Mutating an antibody Fv against a Pseudomonadaceae nitrite transporter

The target, a nitrite transporter or possibly one domain of it: MNIDKYTLGAYVEGGRLWPHVDCYGLVLEVRRDLGLPDWPEWAEMRKADGGFARACEEMIQTSVTRCAAEHGAVAAAYRGRVQDHVAIVLEVAGALEVLEINPKRNVSLTPLRRFERRFSRVEYYR

The starting Fv: VH: EVQLVQSGAEVKKPGASVKVSCKASGYTIKNHIMHWVRQAPGQGLEWIGYIYPGDDITTYRRKFQGRVTMTADTSTSTVYMELSSLRSEDTAVYYCARRINLLRDTGSSYWGQGTLVTVSS VL: DVQVTQSPSSLSASVGDRVTITCRSSQSSDDDSVFNRLSWYLHKPGKAPQLLIYEVSKRASGVPDRFSGSGSGTDFTLTISSLQPEDFATYYCQQDYAGKWTFGQGTKVEIK

Here is the predicted structure of the unmutated complex.
Amino acid sequence: MNIDKYTLGAYVEGGRLWPHVDCYGLVLEVRRDLGLPDWPEWAEMRKADGGFARACEEMIQTSVTRCAAEHGAVAAAYRGRVQDHVAIVLEVAGALEVLEINPKRNVSLTPLRRFERRFSRVEYYR
Amino acid sequence: EVQLVQSGAEVKKPGASVKVSCKASGYTIKNHIMHWVRQAPGQGLEWIGYIYPGDDITTYRRKFQGRVTMTADTSTSTVYMELSSLRSEDTAVYYCARRINLLRDTGSSYWGQGTLVTVSS
Amino acid sequence: DVQVTQSPSSLSASVGDRVTITCRSSQSSDDDSVFNRLSWYLHKPGKAPQLLIYEVSKRASGVPDRFSGSGSGTDFTLTISSLQPEDFATYYCQQDYAGKWTFGQGTKVEIK
Repeated sequence: MNIDKYTLGAYVEGGRLWPHVDCYGLVLEVRRDLGLPDWPEWAEMRKADGGFARACEEMIQTSVTRCAAEHGAVAAAYRGRVQDHVAIVLEVAGALEVLEINPKRNVSLTPLRRFERRFSRVEYYR
Repeated sequence: EVQLVQSGAEVKKPGASVKVSCKASGYTIKNHIMHWVRQAPGQGLEWIGYIYPGDDITTYRRKFQGRVTMTADTSTSTVYMELSSLRSEDTAVYYCARRINLLRDTGSSYWGQGTLVTVSS
Repeated sequence: DVQVTQSPSSLSASVGDRVTITCRSSQSSDDDSVFNRLSWYLHKPGKAPQLLIYEVSKRASGVPDRFSGSGSGTDFTLTISSLQPEDFATYYCQQDYAGKWTFGQGTKVEIK
């Protein structure tokens, strides 16, 4: 897979069209490039009223399998609040890294343990 | 081995267009970002834009938007940069350059040999 | 718009001297990211630019050990520990931000 392309990403809240994506939009693009099954795009979900978080929880209960941190796993991250950040785990040079996009930092790739320290809880799904 | 070979020098009149080609060998252009950079006489390096053929993504520096078009033909492994409404200040050497692969990279960088475009009346 | 400013614009030095060129970017780079994308290039007349340093401090393939890069945030440095006759050239720092490239103005290094 060509990880270099993801550095072209530009954060757009609610973005689903590569390269203009939010955290979930990036996950969808990476999953497509890995040849994984499509997940819902959740177009028109409003984060302010909790619609995105409710959609994530429903999907966790019905459509995805909890797993260990592994290549292609989606990281669901919490900060002592409702979950509102997702990222994707990739194996890079024999180590697990987390690919994510944020408004100011934009696209980053962070060692798994350092990513986990930023949050109170991280769960992984496939 | 990766090589980028550009088309030959061109002389154009103001108001015309130029289309510079960059033929790649030794890799698949669909999987890599290609940049275009120019240097006018006595000036520094100036970025024009990039194309990512795999996703049909182009991005141009603002001063060139509306005058530049980048395209790719994966069947011939060739990237093109077309600049229209030429002015004398567009006289420069134009380079194609493959973006450095940030991960698993051996630290290799590939540039074309340059194409001199001269705009004169 | 990202702005990249180099200093000095030119310098003269003797073979064997230590040379330092600085680069300041209006866009901060995050050290925790493998996408730190500041590079240094060498450019001689009639030749394509040659990559020296990528990702702030990594030497490109075939680049001698006398070239080193350092820095973080907005401030970056290229150091040539012992200048050689082949090192006279113009040096550029270059920031890659989401695929958009910005070059510094260049630093011309002249050998006395």

The site includes the target's N-terminal residues M1 to A10, mostly helical, and a loop and strand running from K104 to P111. The heavy chain meets N2, I3, D4, K5, T7 and L8, along with P19 and V92. The light chain's CDR-L1 lies along R105 to L109 and reaches T7, L99 and R114.

Antibody residues are marked heavy or light and numbered sequentially along each chain; unmarked residues belong to the target. All structures and outcomes here come from computation, and none from experiment. Each candidate is built on and compared with the parent sequence, the best design so far.

What follows from heavy I33→Q + heavy Y52→R + light S33→R? The isoleucine rests on D4 and L8, the tyrosine on K5 and L8, and the serine grazes R105, V107 and S108.

Result: The candidate ranks far lower, with no reliable pose. Plausibly, L8 loses its nonpolar cover while the arginines bring positive charge near K5 and R105.

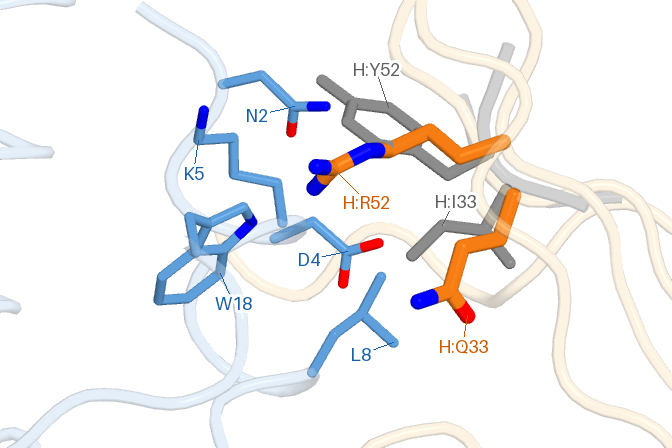
Heavy Y52→R + heavy I33→Q, with old side chains gray, new ones orange, and target residues including D4, K5 and L8 blue. In every panel, a dashed line is a polar contact in that particular model; the text counts only contacts that most of the models share.

How does heavy Y52→E + heavy L103→Y fare? The tyrosine covers K5 and L8, and the leucine, in CDR-H3, sits against I3 and V92.

Result: It is far inferior by the score and cannot be placed with confidence. Glutamate could pair with K5, but probably cannot replace a ring lying over L8. The larger residue at heavy 103 may also contribute.

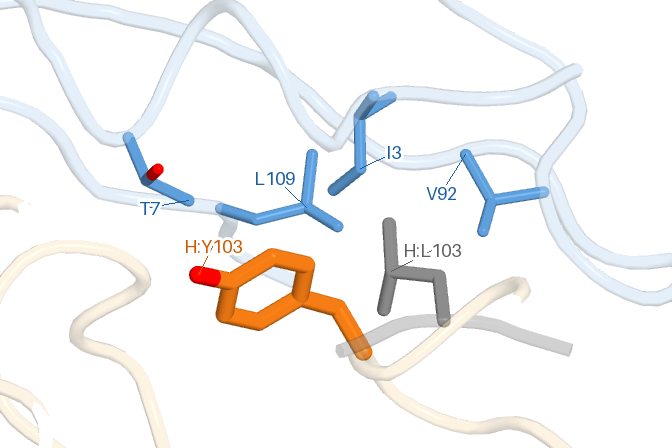
Heavy L103→Y beside target I3, V92 and L109.

What does heavy R99→H + light F35→H do? The arginine forms a salt bridge with D4 and a hydrogen bond to T7. The phenylalanine contacts T7, L99 and V107 to L109.

Result: The pair is predicted to diminish binding. Heavy H99 only brushes T7 and light H35 settles on N106 and V107, while heavy L102 gains a backbone hydrogen bond to D4. The histidines seem to give up more than they return.

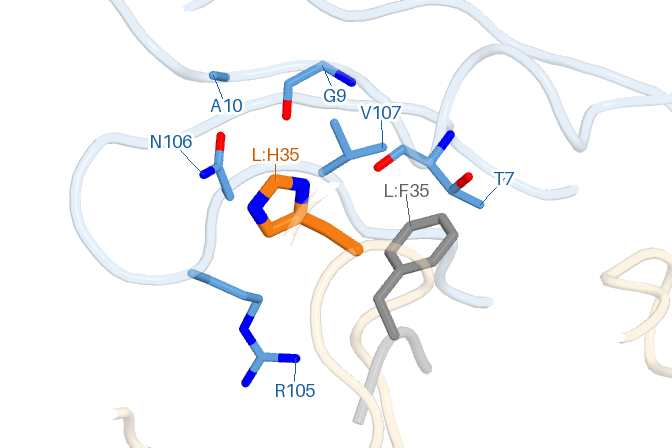
Light F35→H near target T7, N106 and V107.

Where does heavy I57→M + light Y97→L rank? The isoleucine leans on P19, and the tyrosine skims K104 and N106.

Result: It ranks lower. Heavy M57 reaches L8 as well as P19, and heavy H32 gains a hydrogen bond to N2, but light L97 has no lasting contact. Leucine may be too short to reach the target loop.

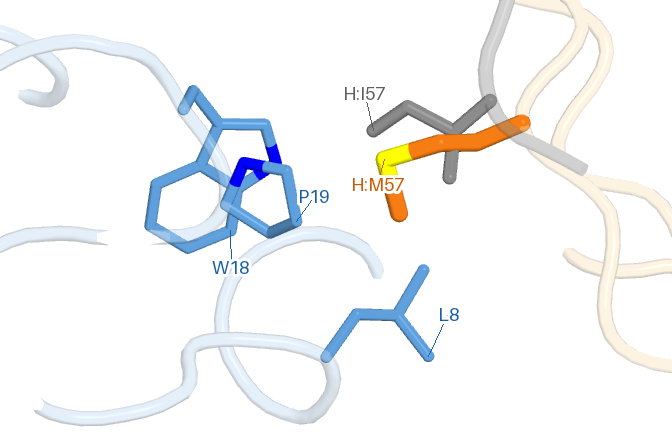
Heavy I57→M with target L8, W18 and P19.

What happens with heavy R99→N + light D30→E? The arginine bonds to D4 and T7, and the aspartate forms a salt bridge with R105.

Result: This candidate is inferior by the score. The pose shifts, both salt bridges disappear and light F35 leaves V107. New contacts from heavy H32 to N2 and heavy L103 to M1 apparently do not compensate.

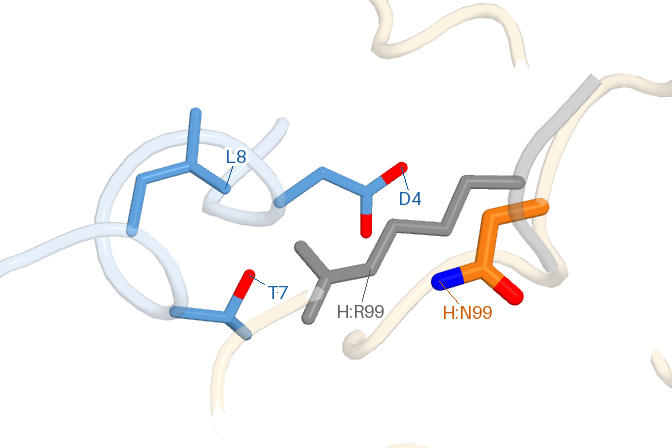
Heavy R99→N beside target D4, T7 and L8.

How does heavy R99→P + light Y97→F compare? The arginine holds D4 and T7, while the tyrosine has only glancing contact with K104 and N106.

Result: It ranks higher and becomes the parent sequence. Heavy P99 makes no persistent contact and light D30 loses its salt bridge, but light F97 presses on N106, and heavy L102 gains contact with I3 and a backbone hydrogen bond to D4. Proline may stiffen CDR-H3 in a useful shape, and the ring may sit closer without its hydroxyl; the effects cannot be separated.

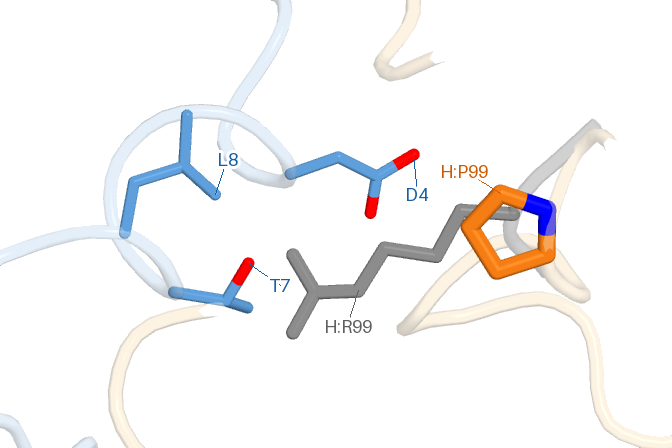
Heavy R99→P beside target D4, T7 and L8.

What comes of heavy I33→Y + heavy L103→I? The isoleucine now touches L8, and the leucine I3 and V92.

Result: The mutations are predicted to diminish binding greatly, and no dependable pose emerges. Tyrosine may be too bulky beside L8, although the branched isoleucine could also disturb CDR-H3.

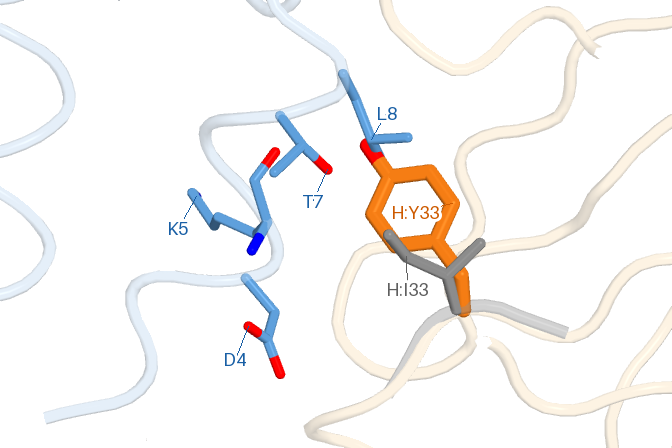
Heavy I33→Y facing target D4, K5, T7 and L8.

What about heavy I33→T + heavy D55→T + heavy N101→D? The isoleucine meets L8, the aspartate pairs with K5 close to the like-charged E29, and the asparagine grazes D4.

Result: The candidate ranks far lower, its placement uncertain. Likely costs are poorer packing on L8, no charged partner for K5, and an acid next to D4.

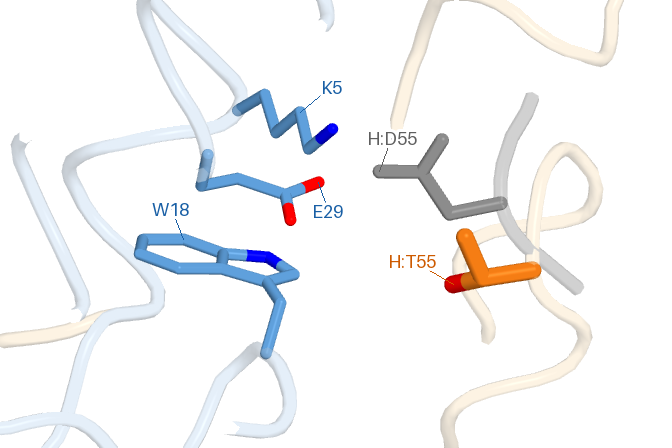
Heavy D55→T near target K5, W18 and E29.

How does heavy D55→E + heavy N101→S + light V34→I fare? The aspartate pairs with K5, the asparagine brushes D4, and the valine lies on L109.

Result: These mutations are predicted to boost binding, and all are carried forward. Heavy E55 keeps the salt bridge and also lies against K5, despite nearby E29 and D33. Heavy S101 hydrogen-bonds to D4, and light I34 stays on L109. A closer fit to the helix's charged residues may explain the gain.

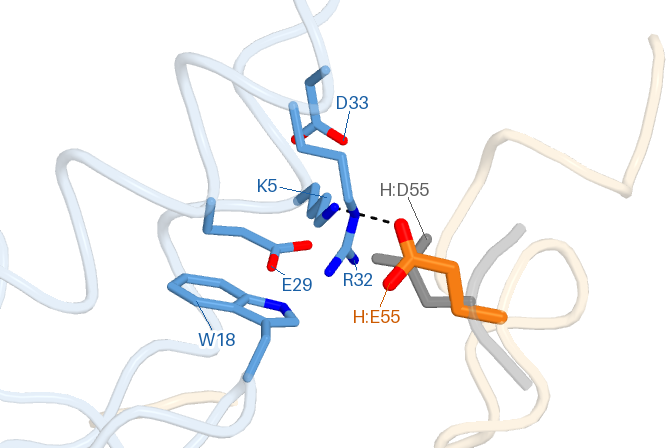
Heavy D55→E among target K5, E29 and D33.

What does heavy Y52→E + light S33→M do? The tyrosine lies over K5 and L8, and the serine skims R105, S108 and L109.

Result: It is far inferior by the score, with no trustworthy pose. Every candidate replacing heavy Y52 has ended this way, which suggests the ring matters, though it is never changed alone.

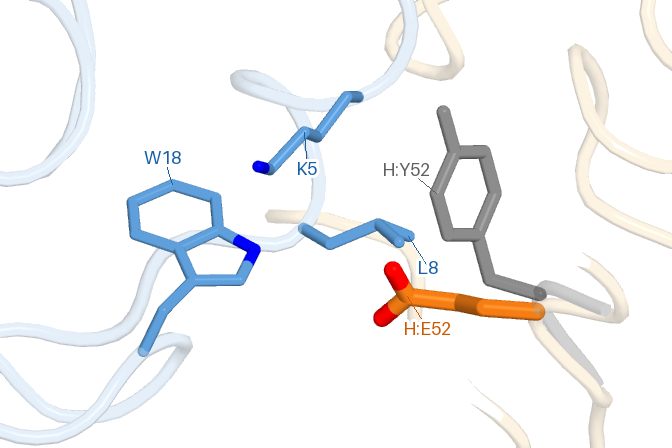
Heavy Y52→E with target K5, L8 and W18.

Where does light S33→I + light F35→R + light F97→L rank? The serine lightly touches R105, S108 and L109, light F35 spans T7, L99 and V107 to L109, and light F97 meets N106.

Result: It ranks far lower. The pose moves, the new residues make faint contact at most, and heavy S101 loses its bond to D4, although contacts appear at M1 and W18. Repulsion between the arginine and R105 may add to the lost packing.

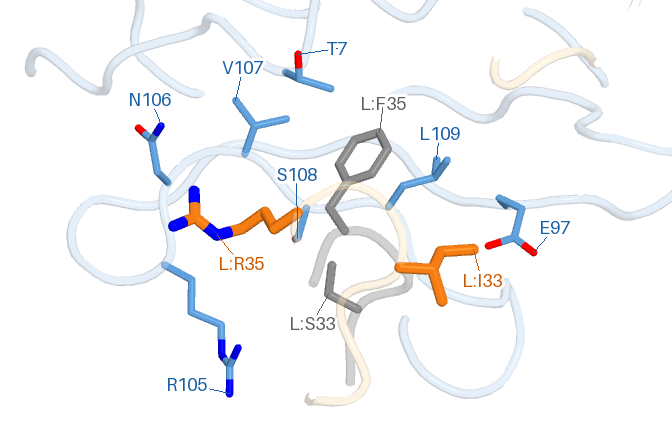
Light F35→R + light S33→I along target R105 to L109.

What follows from heavy L102→N + light F97→Y? The leucine touches I3 and T7 and has a backbone hydrogen bond to D4. The phenylalanine rests on N106.

Result: The change is predicted to diminish binding. Heavy N102 keeps only the backbone bond, light Y97 merely grazes K104 and N106, and light G99 loses a backbone bond with T7. Both positions become more polar, which probably costs packing.

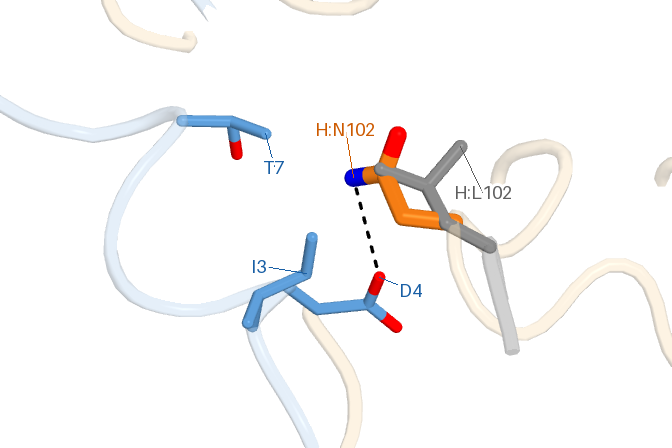
Heavy L102→N beside target I3, D4 and T7.

How does light D32→E + light F35→Q + light A98→M compare? The aspartate pairs with R114, the phenylalanine covers T7, L99 and V107 to L109, and the alanine touches A10.

Result: The candidate is inferior by the score. Light E32 bridges R105 and R114 and bonds to the L109 backbone, light Q35 hydrogen-bonds to N106 and the backbones of T7, G9 and V107, and light M98 stays on A10. However, light F97 leaves N106 and light G99 loses its bond to T7. With so much gained, the contacts do not readily explain the outcome.

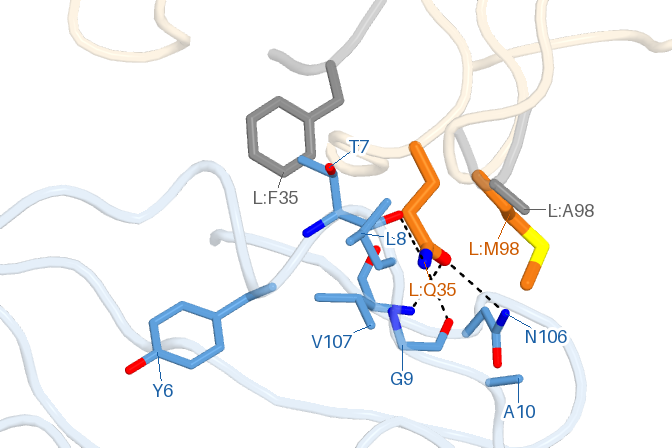
Light F35→Q + light A98→M near target T7, A10, N106 and V107.

What happens with heavy S101→T + heavy L103→F? The serine hydrogen-bonds to D4, and the leucine contacts I3.

Result: It ranks about level, so the parent sequence stays. Heavy T101 touches D4 without the hydrogen bond, heavy F103 reaches I3, V92 and L109, and heavy R104 gains a salt bridge with D4. The gains and the loss may cancel.

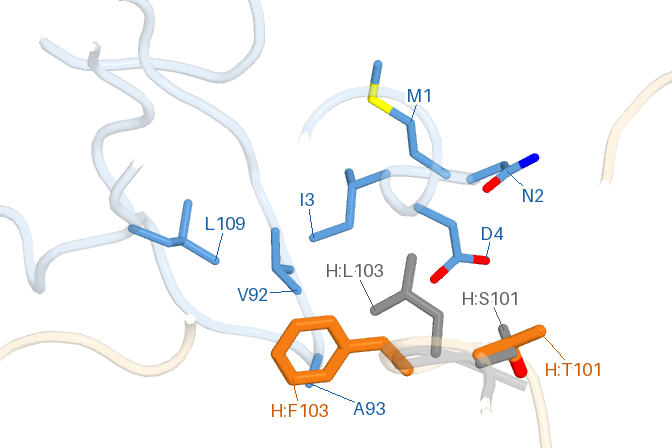
Heavy L103→F + heavy S101→T with target I3, D4, V92 and L109.

What comes of heavy I57→E + heavy S101→N? The isoleucine sits on P19, and the serine bonds to D4.

Result: The pair is predicted to diminish binding sharply. Both new residues make only marginal contact and light F35 slips off S108 and L109, though light D32 gains bonds to R105 and L109. A charge probably suits the nonpolar patch of L8, W18 and P19 poorly.

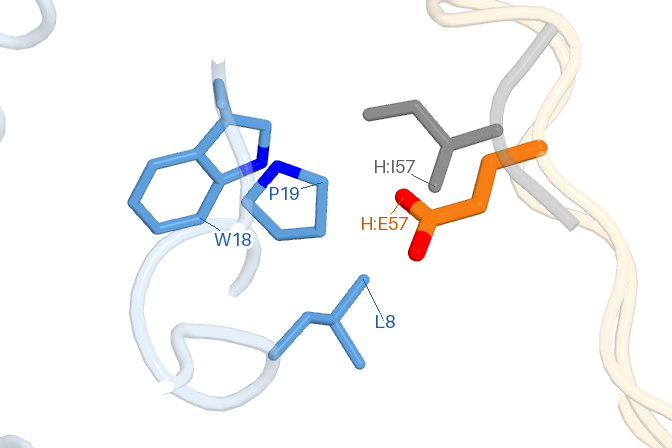
Heavy I57→E facing target L8, W18 and P19.

What about heavy Y50→D + heavy L103→T? The tyrosine lies against L8, and the leucine against I3.

Result: This candidate ranks far lower. Heavy T103 retains I3 and heavy I57 gains L8, but heavy D50 hardly reaches L8, light F97 leaves N106, and light G99 loses its bond to T7. Trading a ring for a short acid beside a leucine is a likely cause.

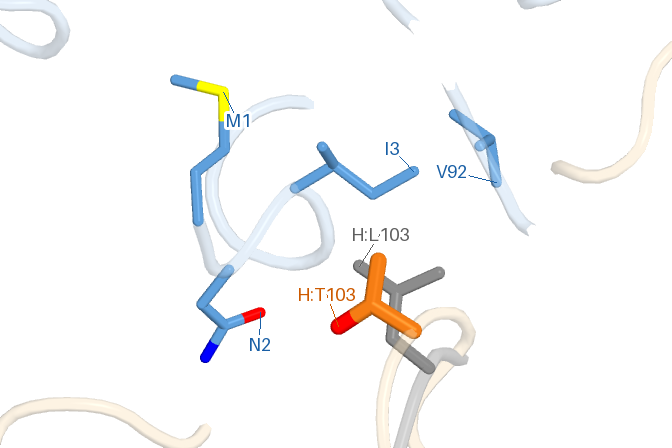
Heavy L103→T near target M1, I3 and V92.

How does heavy T106→N + light F35→S fare? The threonine has no regular target contact, while the phenylalanine spans T7, L99 and V107 to L109.

Result: It is superior by the score and becomes the parent sequence. Heavy N106 stays off the target. Light S35 touches T7 and V107 and hydrogen-bonds to N106 and the V107 backbone. Light D32 gains a salt bridge with R105 and a backbone bond with L109, light I34 trades L109 for T7, and light G99 loses its bond to T7. Being smaller than histidine, arginine or glutamine, serine may let CDR-L1 pair closely with the target strand, though a contribution from heavy N106 cannot be excluded.

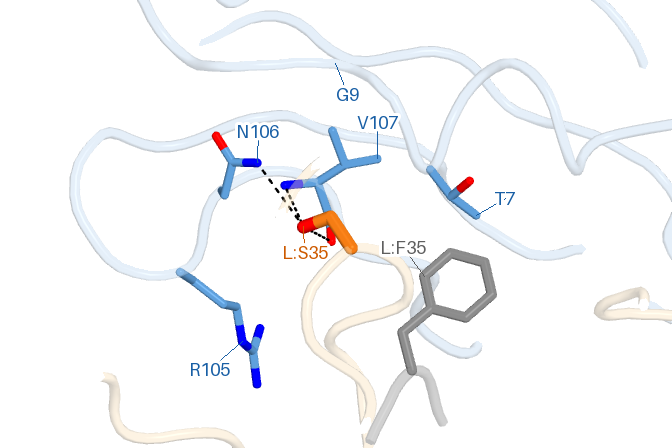
Light F35→S beside target T7, N106 and V107.

The best design carries heavy D55→E + heavy R99→P + heavy N101→S + heavy T106→N + light V34→I + light F35→S + light Y97→F. It ranks far higher than the start, and its interface is predicted with confidence.

Its sequence: VH: EVQLVQSGAEVKKPGASVKVSCKASGYTIKNHIMHWVRQAPGQGLEWIGYIYPGEDITTYRRKFQGRVTMTADTSTSTVYMELSSLRSEDTAVYYCARPISLLRDNGSSYWGQGTLVTVSS VL: DVQVTQSPSSLSASVGDRVTITCRSSQSSDDDSISNRLSWYLHKPGKAPQLLIYEVSKRASGVPDRFSGSGSGTDFTLTISSLQPEDFATYYCQQDFAGKWTFGQGTKVEIK

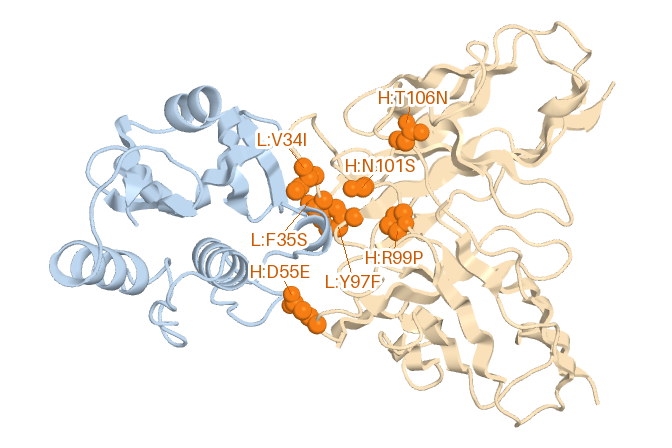
The final complex, with the target pale blue, the binder pale orange, and side chains that differ from the start as orange spheres.

Because the mutations come in groups, preferences at single positions are inferences. At the N-terminal helix, the predictions favor nonpolar cover: heavy I33, heavy Y50 and heavy Y52 around L8, heavy I57 on neighboring P19, and heavy L102 and heavy L103 on I3, with phenylalanine apparently tolerated at heavy 103. They also favor a glutamate at heavy 55 for K5, a small hydrogen-bond donor at heavy 101 for D4, and proline at heavy 99, perhaps for loop shape.

Along the target strand, the predictions favor backbone pairing by CDR-L1, with isoleucine at light 34 and serine at light 35, acids at light 30 and light 32 for R105 and R114, and phenylalanine at light 97 against N106. They disfavor charged replacements around L8 and P19, polar or bulky ones at heavy 33, larger polar side chains at light 35, and leucine or tyrosine at light 97.